Engineer: The target is the sulfur carrier subunit of molybdopterin synthase from Burkholderiales: MTPTIELLAFGGTREIVGAAQISFPLALTCTADHLLDTLCLHYPALAPRRQVLRLAVNGAYVGPDAQVSPGDEVALIPPVSGG

The starting binder is an antibody Fv: VH: QVQLTESGPGLVAPSQSLSITCTVSGFSLEYHNLHWVRQPPGKGLEWLVVIKRDGSTDYNSALKSRLSISKDNSKSQVFLKMNSLQTDDTAMYYCARYGRNYYWGQGTTLTVSS VL: DIELTQSPATLSVTPGDSVSLSCRASQSMFNIYHWYQQKSHESPRLLIKYMSMLLSGIPSRFSGSGSGTDFTLSINSVETEDFGMYFCQQGLGDPSTFGGGTKLEIK

This is the structural model for those sequences.
Amino acid sequence: MTPTIELLAFGGTREIVGAAQISFPLALTCTADHLLDTLCLHYPALAPRRQVLRLAVNGAYVGPDAQVSPGDEVALIPPVSGG
Amino acid sequence: QVQLTESGPGLVAPSQSLSITCTVSGFSLEYHNLHWVRQPPGKGLEWLVVIKRDGSTDYNSALKSRLSISKDNSKSQVFLKMNSLQTDDTAMYYCARYGRNYYWGQGTTLTVSS
Amino acid sequence: DIELTQSPATLSVTPGDSVSLSCRASQSMFNIYHWYQQKSHESPRLLIKYMSMLLSGIPSRFSGSGSGTDFTLSINSVETEDFGMYFCQQGLGDPSTFGGGTKLEIK
Repeated sequence: MTPTIELLAFGGTREIVGAAQISFPLALTCTADHLLDTLCLHYPALAPRRQVLRLAVNGAYVGPDAQVSPGDEVALIPPVSGG
Repeated sequence: QVQLTESGPGLVAPSQSLSITCTVSGFSLEYHNLHWVRQPPGKGLEWLVVIKRDGSTDYNSALKSRLSISKDNSKSQVFLKMNSLQTDDTAMYYCARYGRNYYWGQGTTLTVSS
Repeated sequence: DIELTQSPATLSVTPGDSVSLSCRASQSMFNIYHWYQQKSHESPRLLIKYMSMLLSGIPSRFSGSGSGTDFTLSINSVETEDFGMYFCQQGLGDPSTFGGGTKLEIK
């Protein structure tokens, strides 16, 4: 059993990740900021938008120091869209 | 299987203090945040507070002066304390775990009446 | 606080009708909006996460959409089991507020 998070992606980030929902490896608890860096390494096309990407963890927006642990649901939140 | 169960005194007089307990099973409070939400009879849902897995807390600012939350990870229990009860605190009180799946308890009714 | 205003307060329909329930946010935010159903004497049940993501096990007649500050829950061909209360919730701010609810009732 490999520890994972459930990663959700929307809009342009969904195209980069290749799915709206995917299981992503995460062996240990880390910060939201660290996870964003890890995601940008794994999905290089995210890197140009790194500074505007945000995370929601388990349904709520979080700051960069928030904990993310194996078993969490994590959403990549792009900038506000008009719909 | 994940379960959340609220318990409390049911009926309390105004100005008193009380504790409402959420007992959880099927998951560890070390790895999940736990929320409290209330619903006055015939009305909508009001979010109260979260105790996070790391022990930090965020409170509904309108109620912060009267609420406190704590937990005991080893007992799988979260405790909500309310001071200075008023009749408009009468409501169903739920605990909930958000995440990939959202789990709510069945709720416990608090009636504040003389 | 981010305020959520739901309309209408009550929506009376016949089974088979299609309906839309509105939630308006006081600020233009991310898609961190969730929809719940609550039947009489039951706890809330999550239907849709992040404006439009339907949870597993929820009938496909439910859908969510929105733009800016206006968000909609749509039910295509209402069934008798769908009557009850519907609430929207925002996950962006503190406190994490709920809308006032829309009661969906039989005409």

Where is the site?

Analyst: It spans a hydrophobic strand surface around Leu8, Ala56, Ala75 and Ile77, loops carrying Phe10, Gly59 and Tyr61, and the acidic Glu6, Asp72 and Glu73. All structures and outcomes here are computed predictions, not measurements. Binder residues are marked VH or VL, and numbering runs sequentially along each chain.

Engineer: Assume VH Y31L/VL I32M is introduced. Is binding predicted to drop?

Analyst: Yes, it's predicted to drop. VL Ile32 rests against Tyr61 and Ile77. Methionine keeps Tyr61 but trades Ile77 for Ala56 and Ala60, so a branched side chain may fit better. VH position 31 only grazes Asp72 either way. The starting design remains the parent, the best so far, on which each mutant is built.

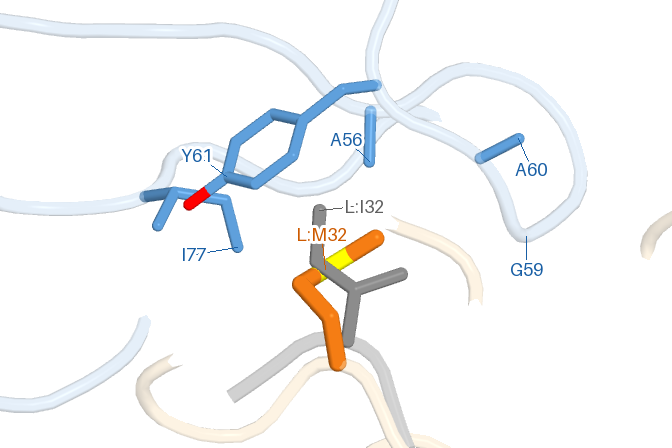
VL I32M is shown with the old side chain gray, the new one orange, and target Ala56, Tyr61 and Ile77 blue. Each close-up shows one of several predicted models, with close polar atoms joined by dashes; the description keeps to bonds found in a majority of the models.

Engineer: Is predicted binding lost with VH Y31M/D54N/Y98I and VL N31S?

Analyst: Yes, predicted binding declines, so the parent stays. Faint contacts disappear between VH position 54 and Gln67, and between VL position 31 and Phe10 and Ile77. Neighboring VL Ile32 also comes off Ile77. Small losses may add up, but no single swap can be blamed.

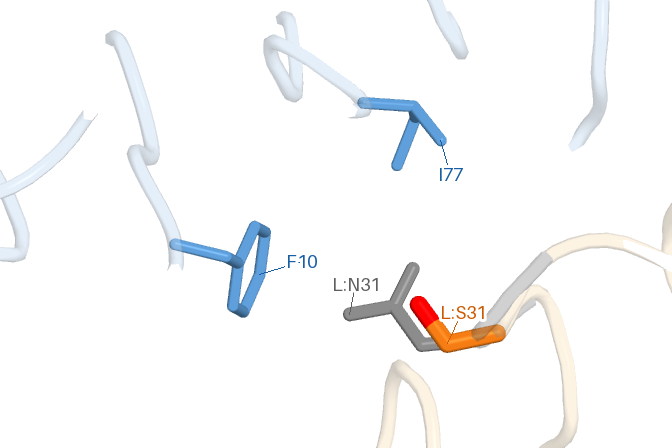
VL N31S appears beside target Phe10 and Ile77.

Engineer: Will the target be bound less tightly after VH R100Y/VL G91F?

Analyst: Yes, far less tightly in the prediction. VH Arg100, in CDR-H3, forms a salt bridge with Glu6. Tyrosine still lies against Glu6 and Glu73 and adds a hydrogen bond to Gln21, while VL Phe91 gains Gly59 and Ala60. Those additions may not repay the loss of positive charge beside two acids. Neither swap is kept.

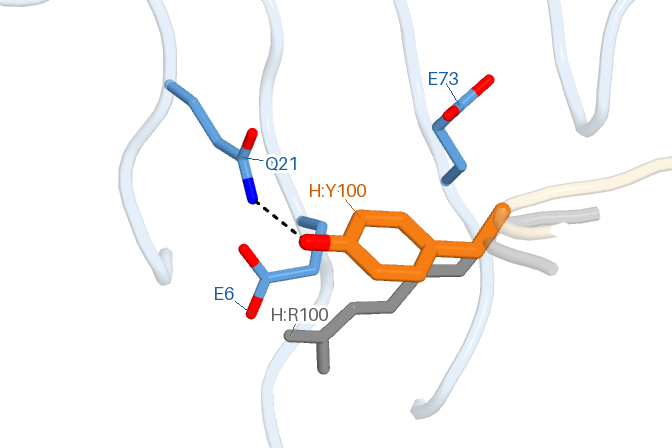
VH R100Y is drawn with target Glu6, Gln21 and Glu73.

Engineer: Assume VH R100K/VL F30L goes in. Is binding expected to fall?

Analyst: No, it's expected to rise, and this mutant becomes the parent. Lysine preserves the charge and the Glu6 salt bridge. In CDR-L1, VL Phe30 lies on Ile77, Pro78 and Pro79, whereas leucine settles against Arg54, Tyr61 and Ile77. VL Tyr50 also gains packing with Gly59. Leucine's placement may explain the gain, though neither swap is tested alone.

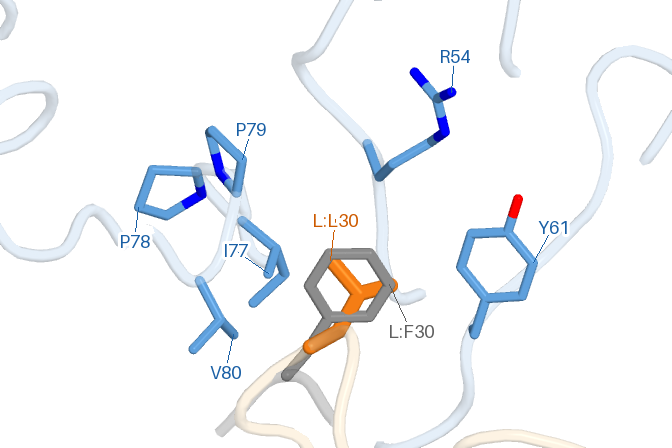
VL F30L sits among target Arg54, Tyr61, Ile77, Pro78 and Pro79.

Engineer: Is binding lost with VL L30V/K49Q?

Analyst: Yes, modelled binding declines sharply. The shorter valine gives up Arg54 and Tyr61 and merely brushes Ile77 and Val80. In the framework, glutamine reduces the salt bridge from VL Lys49 to Glu73 to a hydrogen bond. Lost reach and lost charge could both matter, and the parent stands.

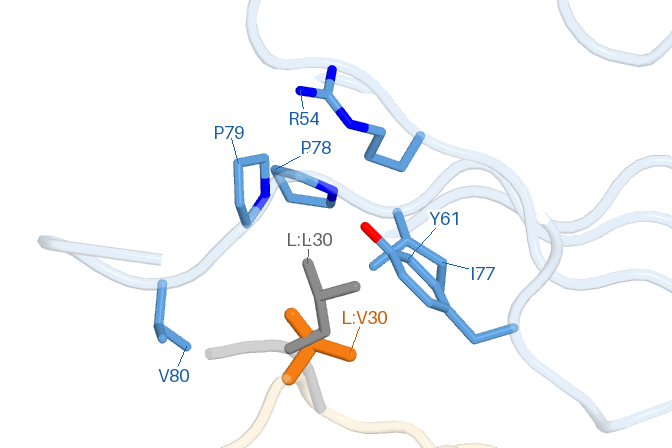
VL L30V is shown near target Arg54, Tyr61, Ile77 and Val80.

Engineer: Will the target be held less tightly after VH Y98I/VL Y50G?

Analyst: Yes, the predicted hold is much weaker. VL Tyr50, in CDR-L2, covers Leu8, Phe10, Ala56, Gly59, Ala75 and Ile77 and hydrogen-bonds to the Gly59 backbone. Glycine leaves only a trace of contact with Phe10. The binder shifts, and VL His34 loses its own bond to Gly59. VH position 98 stays marginal, so the missing VL ring is the likelier cause. The mutant is discarded.

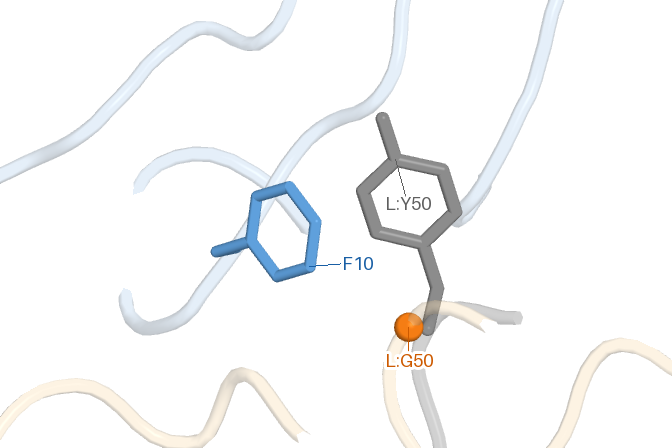
VL Y50G appears with target Phe10, the old binder overlaid on the new pose.

Engineer: Suppose VH G99N/VL I32K is introduced. Is binding predicted to drop?

Analyst: Yes, it's predicted to drop steeply, leaving the parent in place. VL Lys32 hydrogen-bonds to Tyr61 but lacks isoleucine's contact with Ile77. The pose moves, and VL Leu30 loses its packing on Arg54, Tyr61 and Ile77. A charge probably suits this hydrophobic patch poorly. VH position 99 makes only glancing contacts before and after.

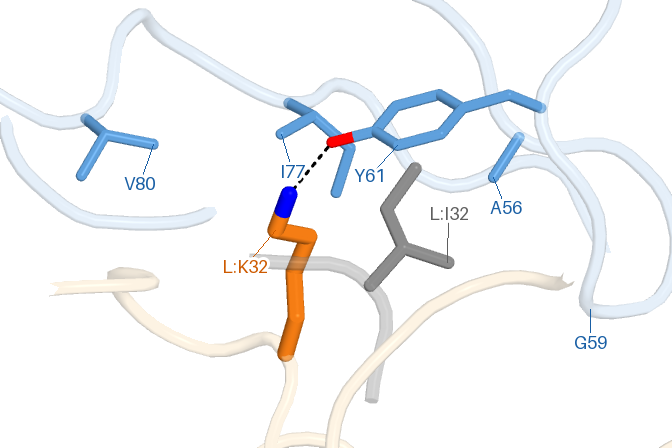
VL I32K is drawn beside target Ala56, Tyr61 and Ile77.

Engineer: Is binding lost with VL S28A/Y50M?

Analyst: Yes, computed binding declines greatly, and neither swap is kept. Of the tyrosine's partners, methionine retains only Phe10, and the Gly59 hydrogen bond goes. VL Leu30 also leaves Arg54 and Tyr61, while VL position 28 just skims Val80 either way. Hydrophobicity alone seems unable to replace a broad ring with a hydroxyl.

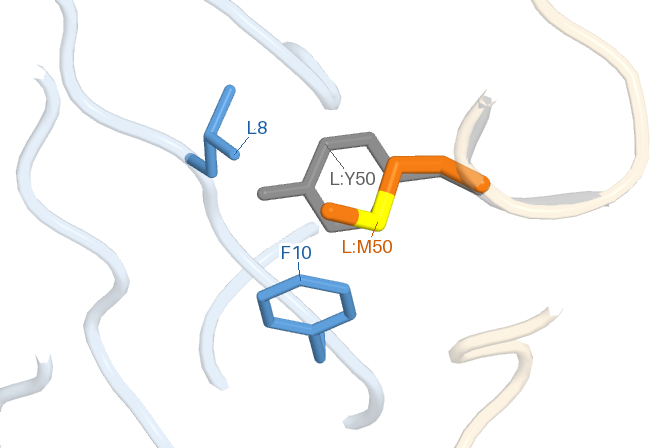
VL Y50M appears with target Leu8 and Phe10, the old binder overlaid on the new pose.

Engineer: Will the target be bound less tightly after VH N101E and VL Y33L/G91A/L92F?

Analyst: No, more tightly by prediction, and all four swaps enter the parent. In CDR-L3, VL Ala91 keeps the backbone hydrogen bond with Tyr61 and adds packing against Ala60. VL Phe92 leans on Tyr61, which the outgoing leucine hardly reaches. The other two positions have no lasting target contact, so a closer CDR-L3 fit is the plausible reason.

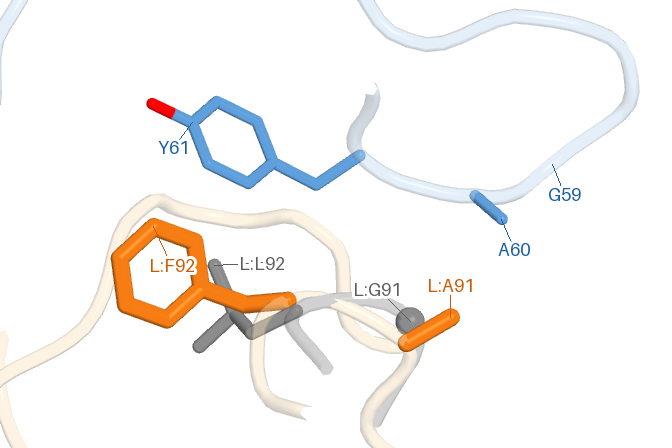
VL G91A/L92F is shown against target Gly59, Ala60 and Tyr61.

Engineer: Assume VL I32V/M53V is introduced. Is binding predicted to drop?

Analyst: No, it's predicted to stay about level, and the parent is retained. VL Val32, branched like isoleucine, keeps Tyr61 and Ile77 and adds Ala60. VL position 53 exchanges Leu8 for Phe10. VL Leu30 loses Arg54 at no evident net cost.

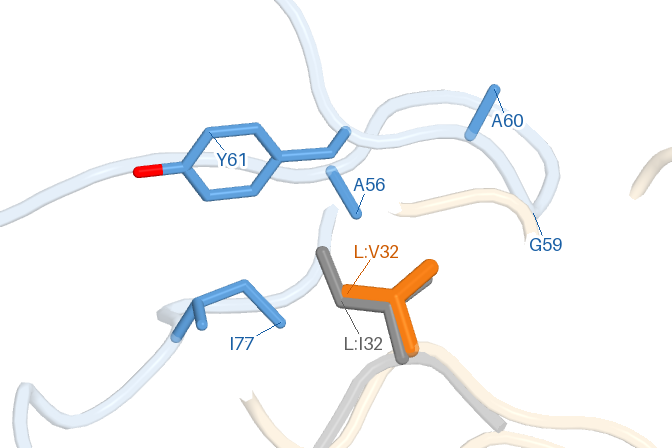
VL I32V sits beside target Ala60, Tyr61 and Ile77.

Engineer: Is binding lost with VL L55M/D94T?

Analyst: No, predicted binding is preserved. Neither position engages the target steadily before or after, which fits the lack of effect, although VH Lys100 loses its packing against Glu73. The swaps aren't carried forward.

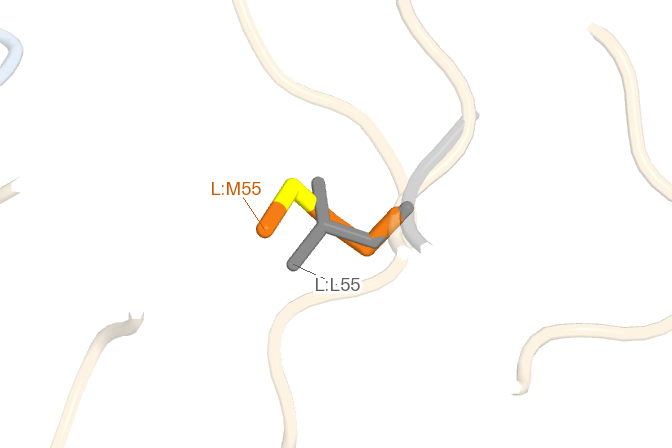
VL L55M is shown with no target residue near enough to draw.

Engineer: Will the target be bound less tightly after VH K100R and VL M53F/A91G/G93S?

Analyst: No, about equally tightly as modelled, so the parent stays. Arginine, also positive, meets Glu6 and Glu73 as lysine does. VL Gly91 gives up Ala60 but keeps its backbone bond, while VL Phe53 extends from Leu8 to Phe10 and Gln21. These changes may offset each other. VL position 93 has no steady partner.

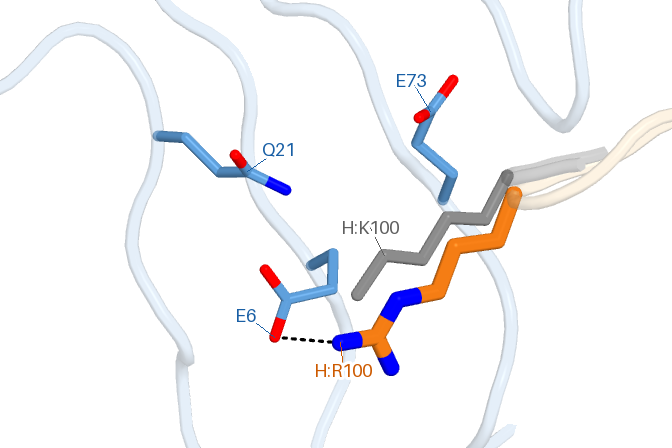
VH K100R is drawn with target Glu6, Gln21 and Glu73.

Engineer: Suppose VH H32Y/D58S goes in. Is binding expected to fall?

Analyst: No, it's expected to remain much the same. Neither original residue has a steady target contact, and of the replacements only the tyrosine grazes Asn58 and Gly71. The parent is unchanged.

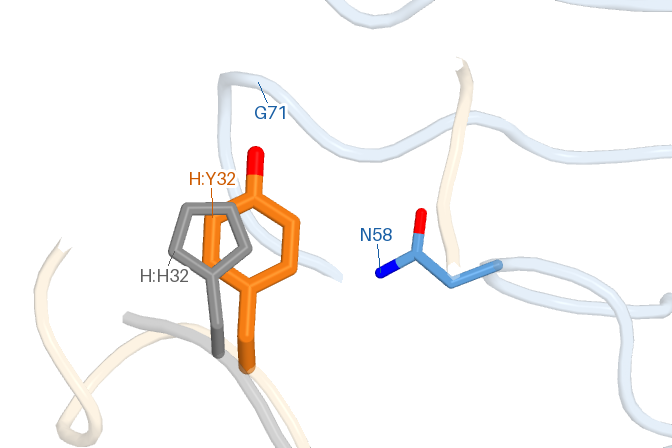
VH H32Y appears near target Asn58 and Gly71.

Engineer: Is binding lost with VH R53Y/G99R and VL K49L/A91W?

Analyst: Yes, predicted binding declines heavily, and the mutant is set aside. VH Arg53, in CDR-H2, pairs with Asp72 and hydrogen-bonds to the Gln67 backbone, whereas tyrosine just rests on Pro70. VL Leu49 forfeits the Glu73 salt bridge. VH Arg99 gains a bridge to Glu6 and VL Trp91 adds Gly59, but these apparently cannot replace the lost charge pairs.

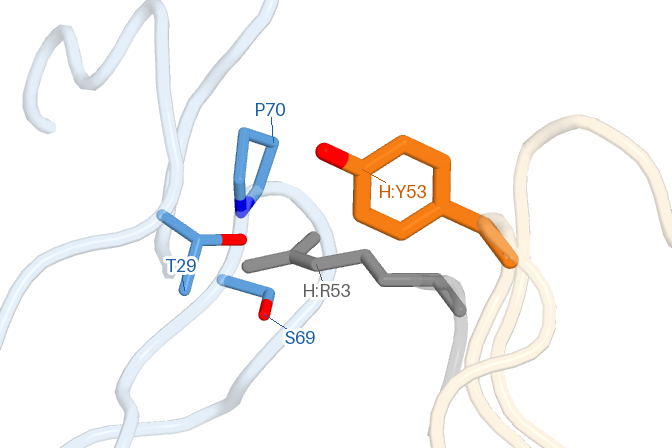
VH R53Y appears with target Thr29, Ser69 and Pro70, the old binder overlaid on the new pose.

Engineer: Will the target be held less tightly after VH G99Y and VL K49L/A91V/F92Y?

Analyst: Yes, far less tightly as computed, so the parent stands. VL Val91 and VL Tyr92 preserve the Ala60 and Tyr61 contacts, and VH Tyr99 gains packing and a hydrogen bond to the Glu73 backbone. But the salt bridge from VL position 49 is gone again, and VL His34 stops packing against Gly59. The bridge is a recurring suspect, though bulk at VH position 99 may also hurt.

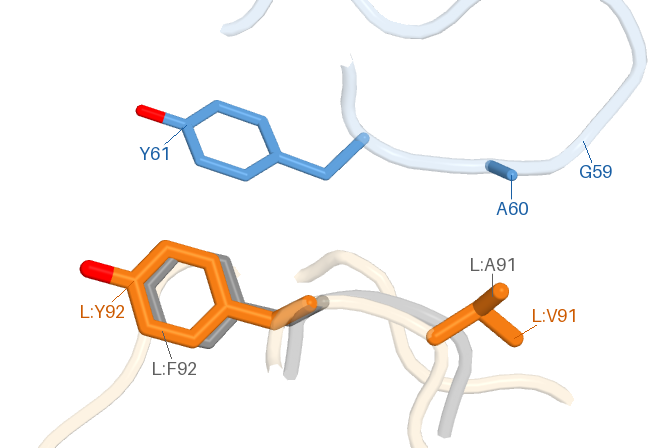
VL A91V/F92Y is shown against target Gly59, Ala60 and Tyr61.

Engineer: Assume VL I32V/S52E is introduced. Is binding predicted to drop?

Analyst: No, it's predicted to stay roughly level, and neither swap is adopted. Valine again holds Tyr61 and Ile77 and adds Ala60. Where serine only brushes Phe10, VL Glu52 presses against it and forms a salt bridge with Arg14. The contacts don't explain why this brings no gain.

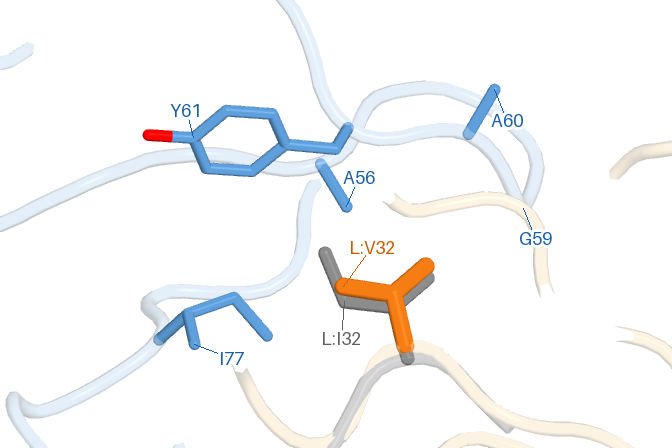
VL I32V is drawn with target Ala56, Ala60, Tyr61 and Ile77.

Engineer: Which design comes out best overall?

Analyst: The predictions favor the current parent, carrying VH R100K/N101E and VL F30L/Y33L/G91A/L92F, whose interface is modelled with confidence: VH: QVQLTESGPGLVAPSQSLSITCTVSGFSLEYHNLHWVRQPPGKGLEWLVVIKRDGSTDYNSALKSRLSISKDNSKSQVFLKMNSLQTDDTAMYYCARYGKEYYWGQGTTLTVSS VL: DIELTQSPATLSVTPGDSVSLSCRASQSMLNILHWYQQKSHESPRLLIKYMSMLLSGIPSRFSGSGSGTDFTLSINSVETEDFGMYFCQQAFGDPSTFGGGTKLEIK

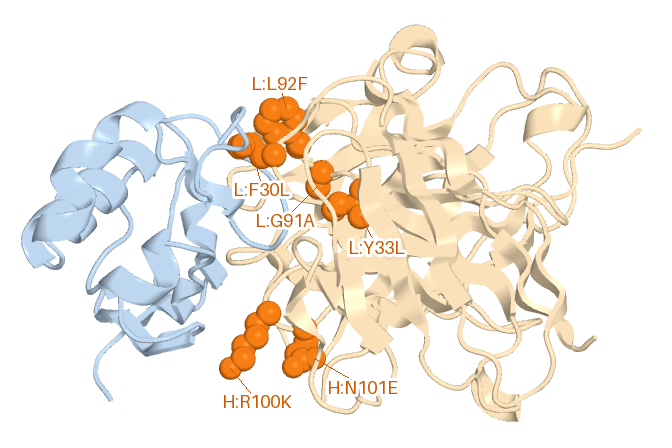
The whole final complex shows the target in pale blue, the binder in pale orange, and side chains that differ from the start as orange spheres.

Engineer: What does this target want from a binder?

Analyst: The swaps come in groups, so each position's role is an inference. On the hydrophobic face, the predictions favor tyrosine at VL 50, bonding to the Gly59 backbone alongside VL His34. Around Tyr61 and Ile77 they favor leucine at VL 30 and isoleucine or valine at VL 32, with a small residue at VL 91 and phenylalanine at VL 92 facing the Tyr61 loop. For the acids they favor positive partners: VH Arg53 for Asp72, VL Lys49 for Glu73, and lysine or arginine at VH 100 for Glu6.

Predicted binding suffers in mutants that remove those charges, lose the VL Tyr50 ring, shorten VL 30 to valine, put methionine or lysine at VL 32, or enlarge VH Gly99, even when new contacts form elsewhere.